# Nanobody mutations against a Lactococcus YolD-like protein

The target is a YolD-like protein from Lactococcus: MNNTTLKMSQQEIMYEMKYAWSRQKPISIRFLENSQETTSQGKIFGIDYDLLYIKEGNVVRRIALDDILSISI

The starting nanobody, numbered sequentially along its chain, is: EVQLVESGGGLVQPGGSLRLSCAASGFTFSDFDMGWFRQAPGQEREFVALIRGSDGSTDYSDSARGRFTISRDNAKNTVYLQMNSLKPEDTGVYFCAAIGETDDPEIPFRIYWGQGTQVTVSS

Predicted structure:
């Protein structure tokens, strides 16, 4: 079942990520990892092909854009 | 076209120093965040340091903090990594990264990578 909160379009996600990146705002990301919903929090580095690079503490994590459910700032 | 060319790598003894440089072209340098990542064989590319275009603020990994210093010279379109107190664990290929806006509405900002420069700290 598609969750209605998962209806952020890829265009909306990209817009929010650019806004957060340009303003140096931390974000919270809900995404699918092994078919399970999980959360990541951090600051955006950028996008390489279909991967989001996000700094969580002192490490940089890579999250597939297609797996992102929603972003909040 | 965005181009990033790293230099300054080499072989150094433990405790030594190196200064890496990354010459950038093809974009408005002052608008981009600049950074360094490194990669040892068989490992993922890991964050080392970042310096922001907007206000020049910096951020470091735990392994780099206190030993490495990132800086930028916007007049020369160049970012630097001064590496002091080098350890064998610092061995790897060091990649320059530039993060900034694109003209692509589907990917309005992205990371650009250089080709890397080898740093080897002899054991």
């Amino acid at each position: 079942m598609n969750n209605t909160t998962l209806k952020m379009s890829q265009q909306e996600i990209m817009y929010e990520m650019k806004y957060a990146w340009s303003r140096q705002k931390p974000i919270s990301i809900r995404f699918l990892e092994n078919s399970q919903e999980t959360t990541s929090q951090g600051k955006i580095f950028g996008i390489d092909y279909d991967l989001l690079y996000i700094k969580e503490g002192n490490v940089v994590r890579r999250i597939a854009l297609d797996d992102i459910l929603s972003i909040s700032i | 076209e965005v181009q990033l060319v790293e230099s300054g790598g080499g072989l150094v003894q433990p405790g030594g120093s190196l200064r890496l440089s990354c010459a950038a072209s093809g974009f408005t340098f002052s608008d981009f965040d600049m950074g360094w990542f490194r990669q040892a064989p068989g490992q993922e590319r890991e964050f080392v340091a970042l310096i922001r275009g907007s206000d020049g603020s910096t951020d470091y990994s735990d392994s780099a903090r206190g030993r490495f210093t990132i800086s930028r010279d916007n007049a020369k379109n160049t970012v630097y990594l001064q590496m002091n107190s080098l350890k064998p664990e610092d061995t790897g290929v060091y990649f320059c990264a530039a993060i900034g806006e694109t003209d692509d509405p589907e990917i309005p900002f992205r990371i650009y990578w250089g080709q890397g420069t080898q740093v080897t700290v002899s054991s």

All structures and changes in binding described here come from computation, with none measured in an experiment.

## The CDR3 aromatic site and the CDR2 edge

The first mutant carries F109Y. The binder's Phe109, in CDR3, nestles between the target's helical residues Met17, Lys18 and Trp21 and its strand residues Ile44, Gly46 and Ile47. The mutation is predicted to weaken binding greatly, so the starting design remains the template, the best design so far. No reliable pose emerges for the mutant. Tyrosine adds only a hydroxyl, which suggests that this largely nonpolar site is closely fitted to phenylalanine.

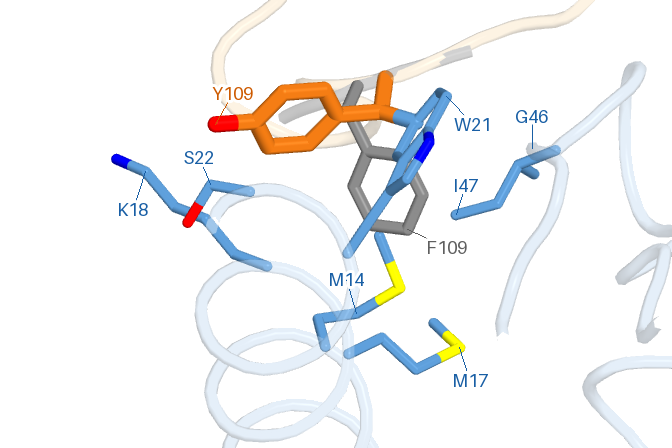
F109Y is shown with the old side chain in gray, the new one in orange and target residues, including Met17, Lys18, Trp21 and Ile47, in blue. In every panel, a dashed line is a polar contact in that particular model; the discussion ignores those that don't recur across predictions.

F109L puts an aliphatic side chain in place of the same ring between helix and strand. Predicted binding weakens, and the mutant cannot be placed on the target with confidence. Leucine is hydrophobic too, but it probably cannot fill the space as a broad, flat ring does.

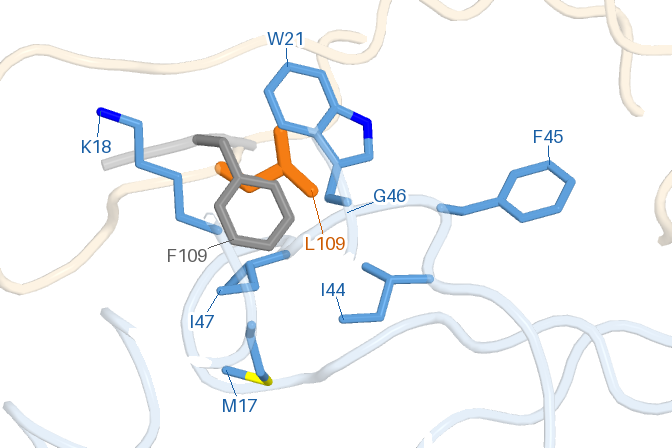
F109L is laid onto the template's pose, among target residues including Met17, Trp21, Ile44 and Ile47.

In CDR2, L50D replaces a leucine that only grazes the target's Phe45. This mutation is predicted to strengthen binding, and the mutant becomes the template. Asp50 rests against Phe45 and forms a salt bridge with the target's Lys55, while a backbone hydrogen bond from the binder's Arg45 to the target's Arg62 is lost. The new charge pair likely outweighs that loss.

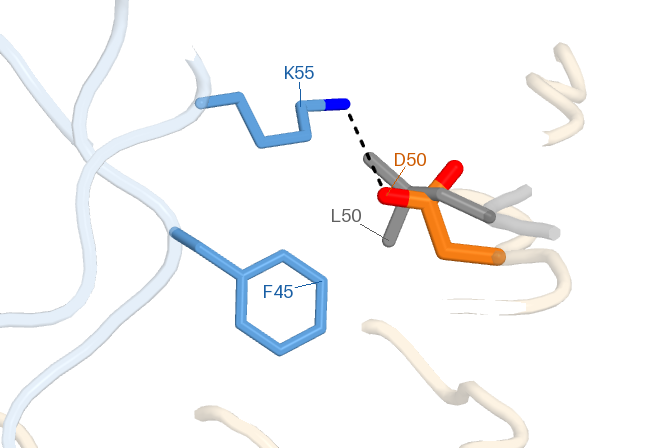
L50D is shown beside the target's Phe45 and Lys55.

F109L is now made in the Asp50 template, where Phe109 keeps the same helix and strand partners. Once again the prediction is weaker binding, with no dependable pose. The added salt bridge in CDR2 does not appear to make the CDR3 ring dispensable.

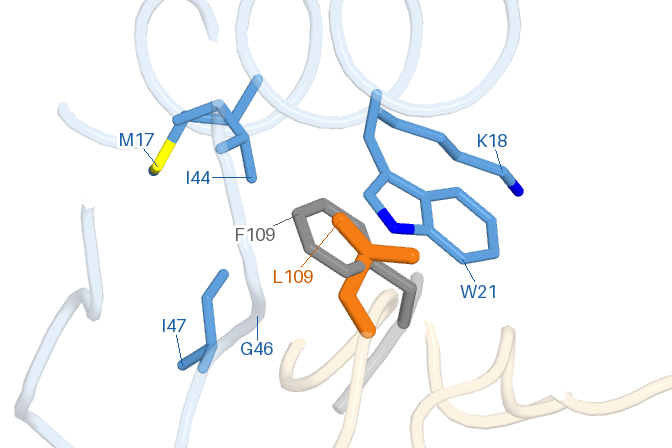
F109L is shown with the target's Met17, Lys18, Trp21, Ile44, Gly46 and Ile47.

F109P exchanges that phenylalanine, which spans from the target's Trp21 to Ile47, for proline. It is predicted to weaken binding, and the mutant's contacts are uncertain. Proline probably leaves much of the site empty, and it may also restrict the shape of the loop.

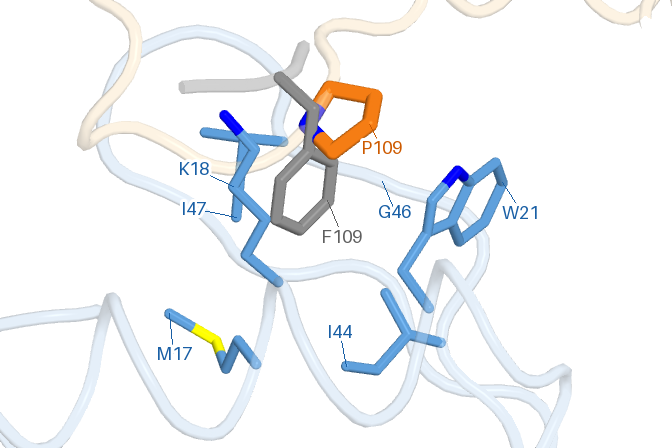
F109P appears among target residues including Met17, Lys18, Trp21 and Ile47.

## Around the target's Trp21, Phe45 and Lys55

G100R introduces a long, positive side chain in CDR3, where glycine only brushes the target's Trp21. Binding is predicted to weaken sharply, and the model settles on no trustworthy pose. There may be little room for a side chain here, or the loop may need a backbone conformation that glycine adopts most easily.

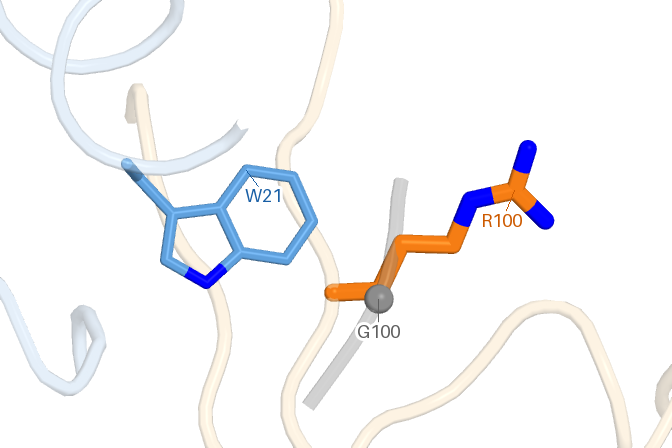
G100R is overlaid on the template's pose next to the target's Trp21.

D50W replaces the CDR2 aspartate that touches the target's Phe45 and pairs with its Lys55. The mutant is predicted to bind more weakly, so Asp50 stays. Trp50 still lies against Phe45 but cannot form the salt bridge, which is the likely cost. Elsewhere, the binder's Arg45 regains its hydrogen bond, its Arg52 comes near the like-charged target Lys43, and its Ile111 loses packing against the target's Ile47.

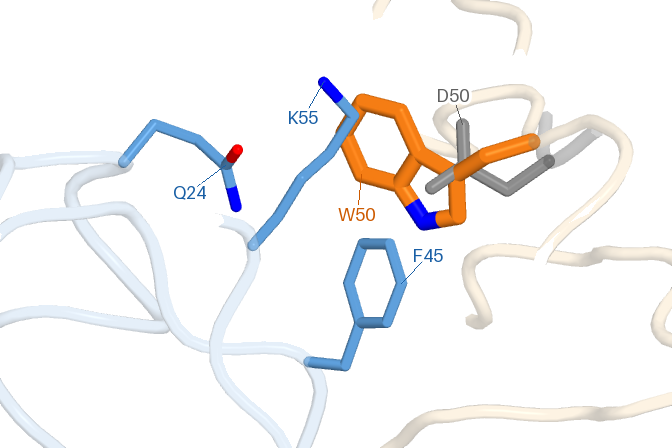
D50W is shown with the target's Gln24, Phe45 and Lys55.

D59R reverses the charge of another CDR2 aspartate, which also forms a salt bridge with the target's Lys55. A large weakening of binding is predicted. With no reliable pose, the explanation rests on chemistry: arginine would remove an attraction and could put a positive charge beside the lysine.

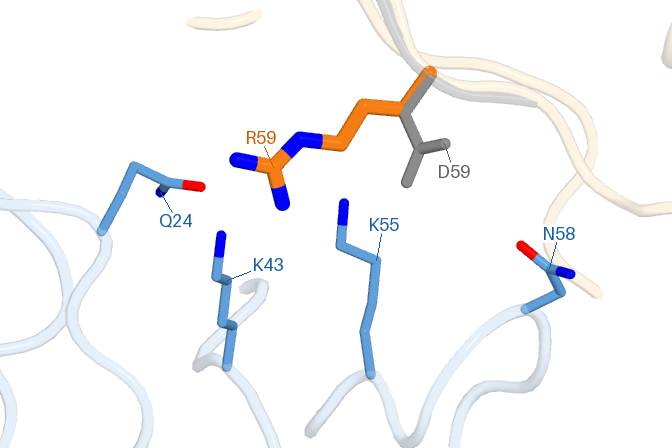
D59R is laid onto the template's pose near the target's Gln24, Lys43, Lys55 and Asn58.

G100L gives a hydrophobic side chain to the CDR3 glycine at the edge of the target's Trp21. This too is predicted to weaken binding greatly, leaving the pose unresolved. Since uncharged leucine fares poorly just as arginine does, bulk or backbone geometry is a likelier cause than charge.

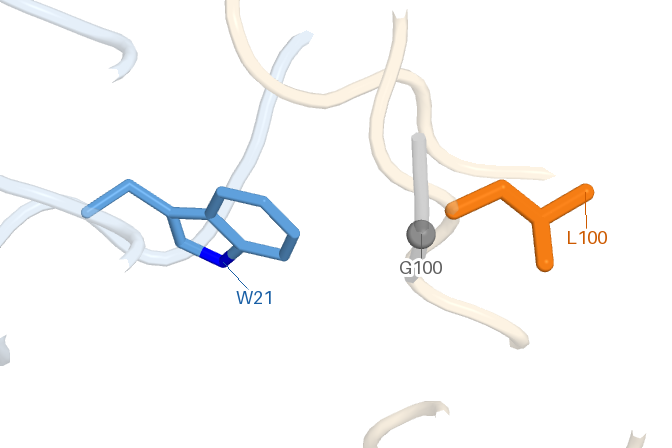
G100L is overlaid on the template's pose beside the target's Trp21.

I111M alters a CDR3 residue that lies across the target's Phe45, Gly46, Ile47 and Tyr53 and shares a backbone-to-backbone hydrogen bond with Ile47. Predicted binding becomes much weaker, and no new contacts can be assigned with confidence. Isoleucine branches close to the backbone and favors extended conformations, so it may support this strand pairing better than the longer, more flexible methionine.

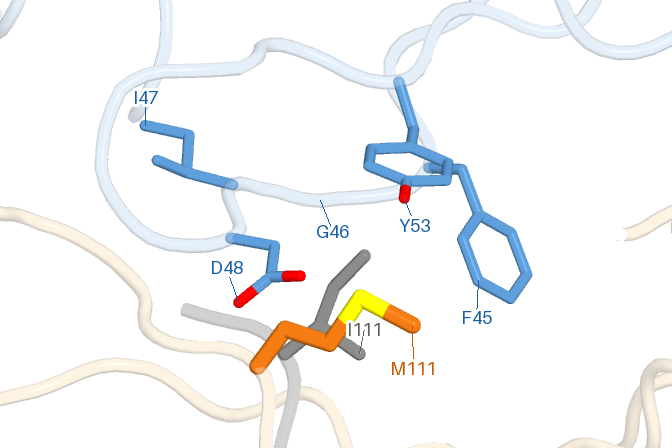
I111M is placed on the template's pose with the target's Phe45, Gly46, Ile47, Asp48 and Tyr53.

E101R reverses a charge in CDR3. Glu101 leans on the target's Trp21 in this template, and in the starting design it also forms a salt bridge with the target's Lys18. The mutation is predicted to weaken binding severely. Its pose is uncertain, but repulsion between arginine and the nearby Lys18 is a plausible reason.

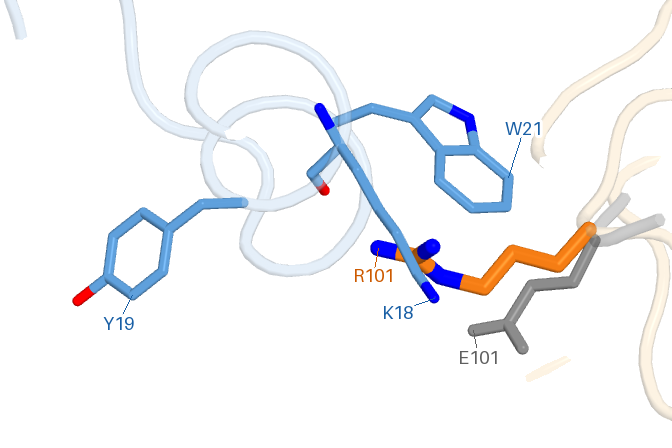
E101R is laid onto the template's pose by the target's Lys18, Tyr19 and Trp21.

## The CDR1 and CDR2 rim

D33N removes the charge from a CDR1 residue that makes only glancing contact with the target's Trp21. Binding is predicted to strengthen, and the template now carries L50D+D33N. Asn33 touches Trp21 just as lightly. Elsewhere, the binder's Arg45 recovers its backbone hydrogen bond to the target's Arg62, while the binder's Arg52 loses one to the target's Gln24. These contacts do not clearly explain the gain.

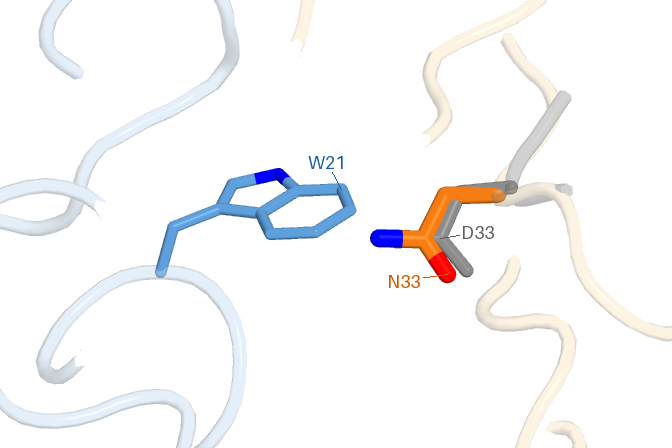
D33N is shown next to the target's Trp21.

R52Y changes the CDR2 arginine that still rests against the target's Gln24. The prediction is stronger binding, so this mutation joins the template. Tyr52 keeps the Gln24 contact and adds a hydrogen bond to the target's Lys55. A neutral, hydrogen-bonding ring probably suits a surface bearing Lys43 and Lys55 better than another positive charge does.

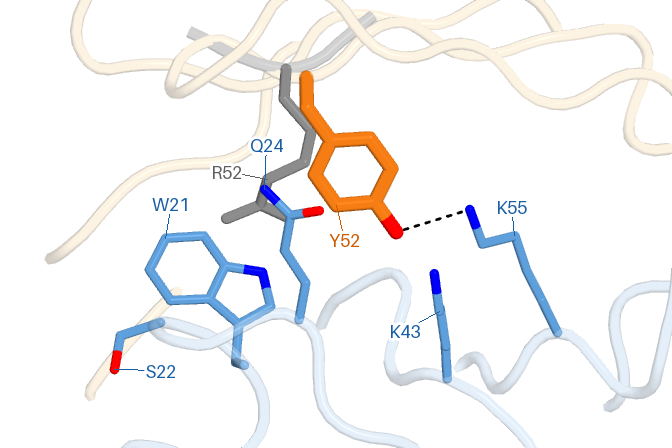
R52Y appears with the target's Trp21, Ser22, Gln24, Lys43 and Lys55.

## The target's helix edge and strand face

G100S places a small polar side chain at the CDR3 position where glycine skims the target's Trp21. It is predicted to weaken binding, and glycine is retained. Ser100 makes no lasting contact with the target, although the binder's framework residue Asp62 now touches the target's Asn58. That even serine carries a cost supports the idea that the loop needs glycine's small size or backbone freedom.

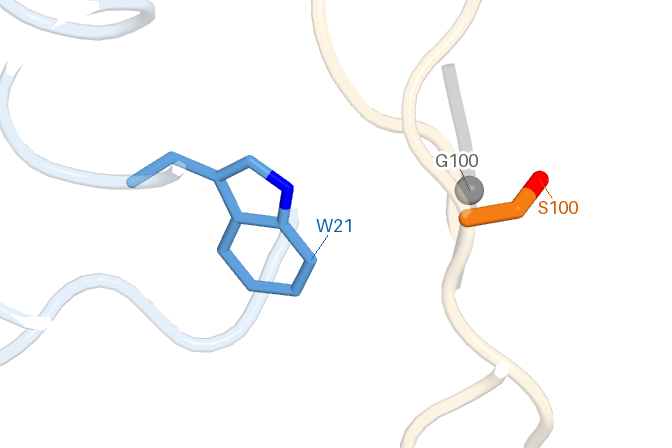
G100S is shown beside the target's Trp21.

D50W is next made in the template containing Asn33 and Tyr52, where Asp50 contacts the target's Phe45 and both packs and pairs with its Lys55. Here binding is predicted to weaken greatly. Trp50 keeps only the Phe45 contact, and the binder's Tyr52 loses its hydrogen bond to Lys55. In CDR3, Ile107 and Ile111 lose their packing against the target's Ile47 and Phe45, respectively. The bulky ring seems to break up the polar network around Lys55 and disturb the fit farther away.

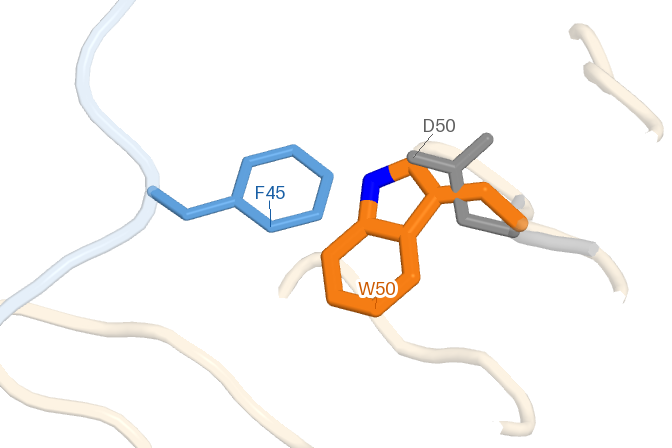
D50W is shown by the target's Phe45, with the template binder laid onto the mutant's pose.

I111W puts a large aromatic ring in place of the CDR3 isoleucine that now covers the target's Phe45 through Asp48 and Tyr53, with its backbone bonded to Ile47. Much weaker binding is predicted, and the template is unchanged. No credible pose is found. Taken with I111M, this suggests that the site depends on isoleucine's compact, branched shape as well as its hydrophobicity.

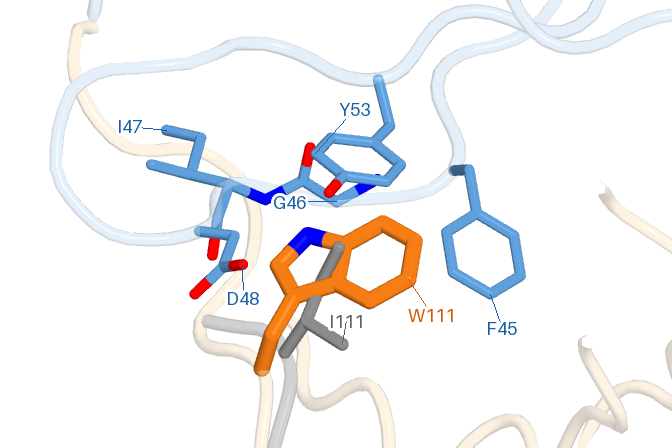
I111W is laid onto the template's pose with the target's Phe45, Gly46, Ile47, Asp48 and Tyr53.

## The whole interface

The best design overall carries L50D+D33N+R52Y. It is predicted to bind far more strongly than the starting nanobody, and its interface is modelled with confidence.

Its sequence is: EVQLVESGGGLVQPGGSLRLSCAASGFTFSDFNMGWFRQAPGQEREFVADIYGSDGSTDYSDSARGRFTISRDNAKNTVYLQMNSLKPEDTGVYFCAAIGETDDPEIPFRIYWGQGTQVTVSS

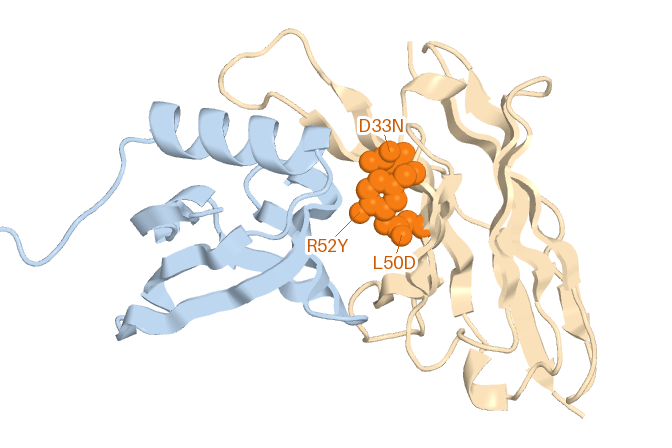
The final complex is shown with the target in pale blue, the binder in pale orange and the side chains changed by L50D+D33N+R52Y as orange spheres.

The predictions favor a closely fitted hydrophobic CDR3. At binder position 109, phenylalanine suits the site between the target's helix and strand better than tyrosine, leucine or proline. At 111, isoleucine suits the strand face far better than methionine or tryptophan, and at 100 glycine outperforms every side chain tried. The framework's Phe37, Phe47 and Trp113 extend the modelled packing, and its Glu44 pairs with the target's Arg62, though no mutant tests these positions.

Around that core, the predictions favor acidic or neutral polar groups facing the target's lysines. The binder's Asp50, Asp59 and Tyr52 converge on the target's Lys55, and its Glu101 pairs with the target's Lys18. Negative charge is not preferred everywhere, since asparagine does better than aspartate at binder position 33. The changes to avoid are arginine at 59 or 101, a bulky hydrophobic residue at 50, a side chain at 100, and reshaping the hydrophobic residues at 109 and 111.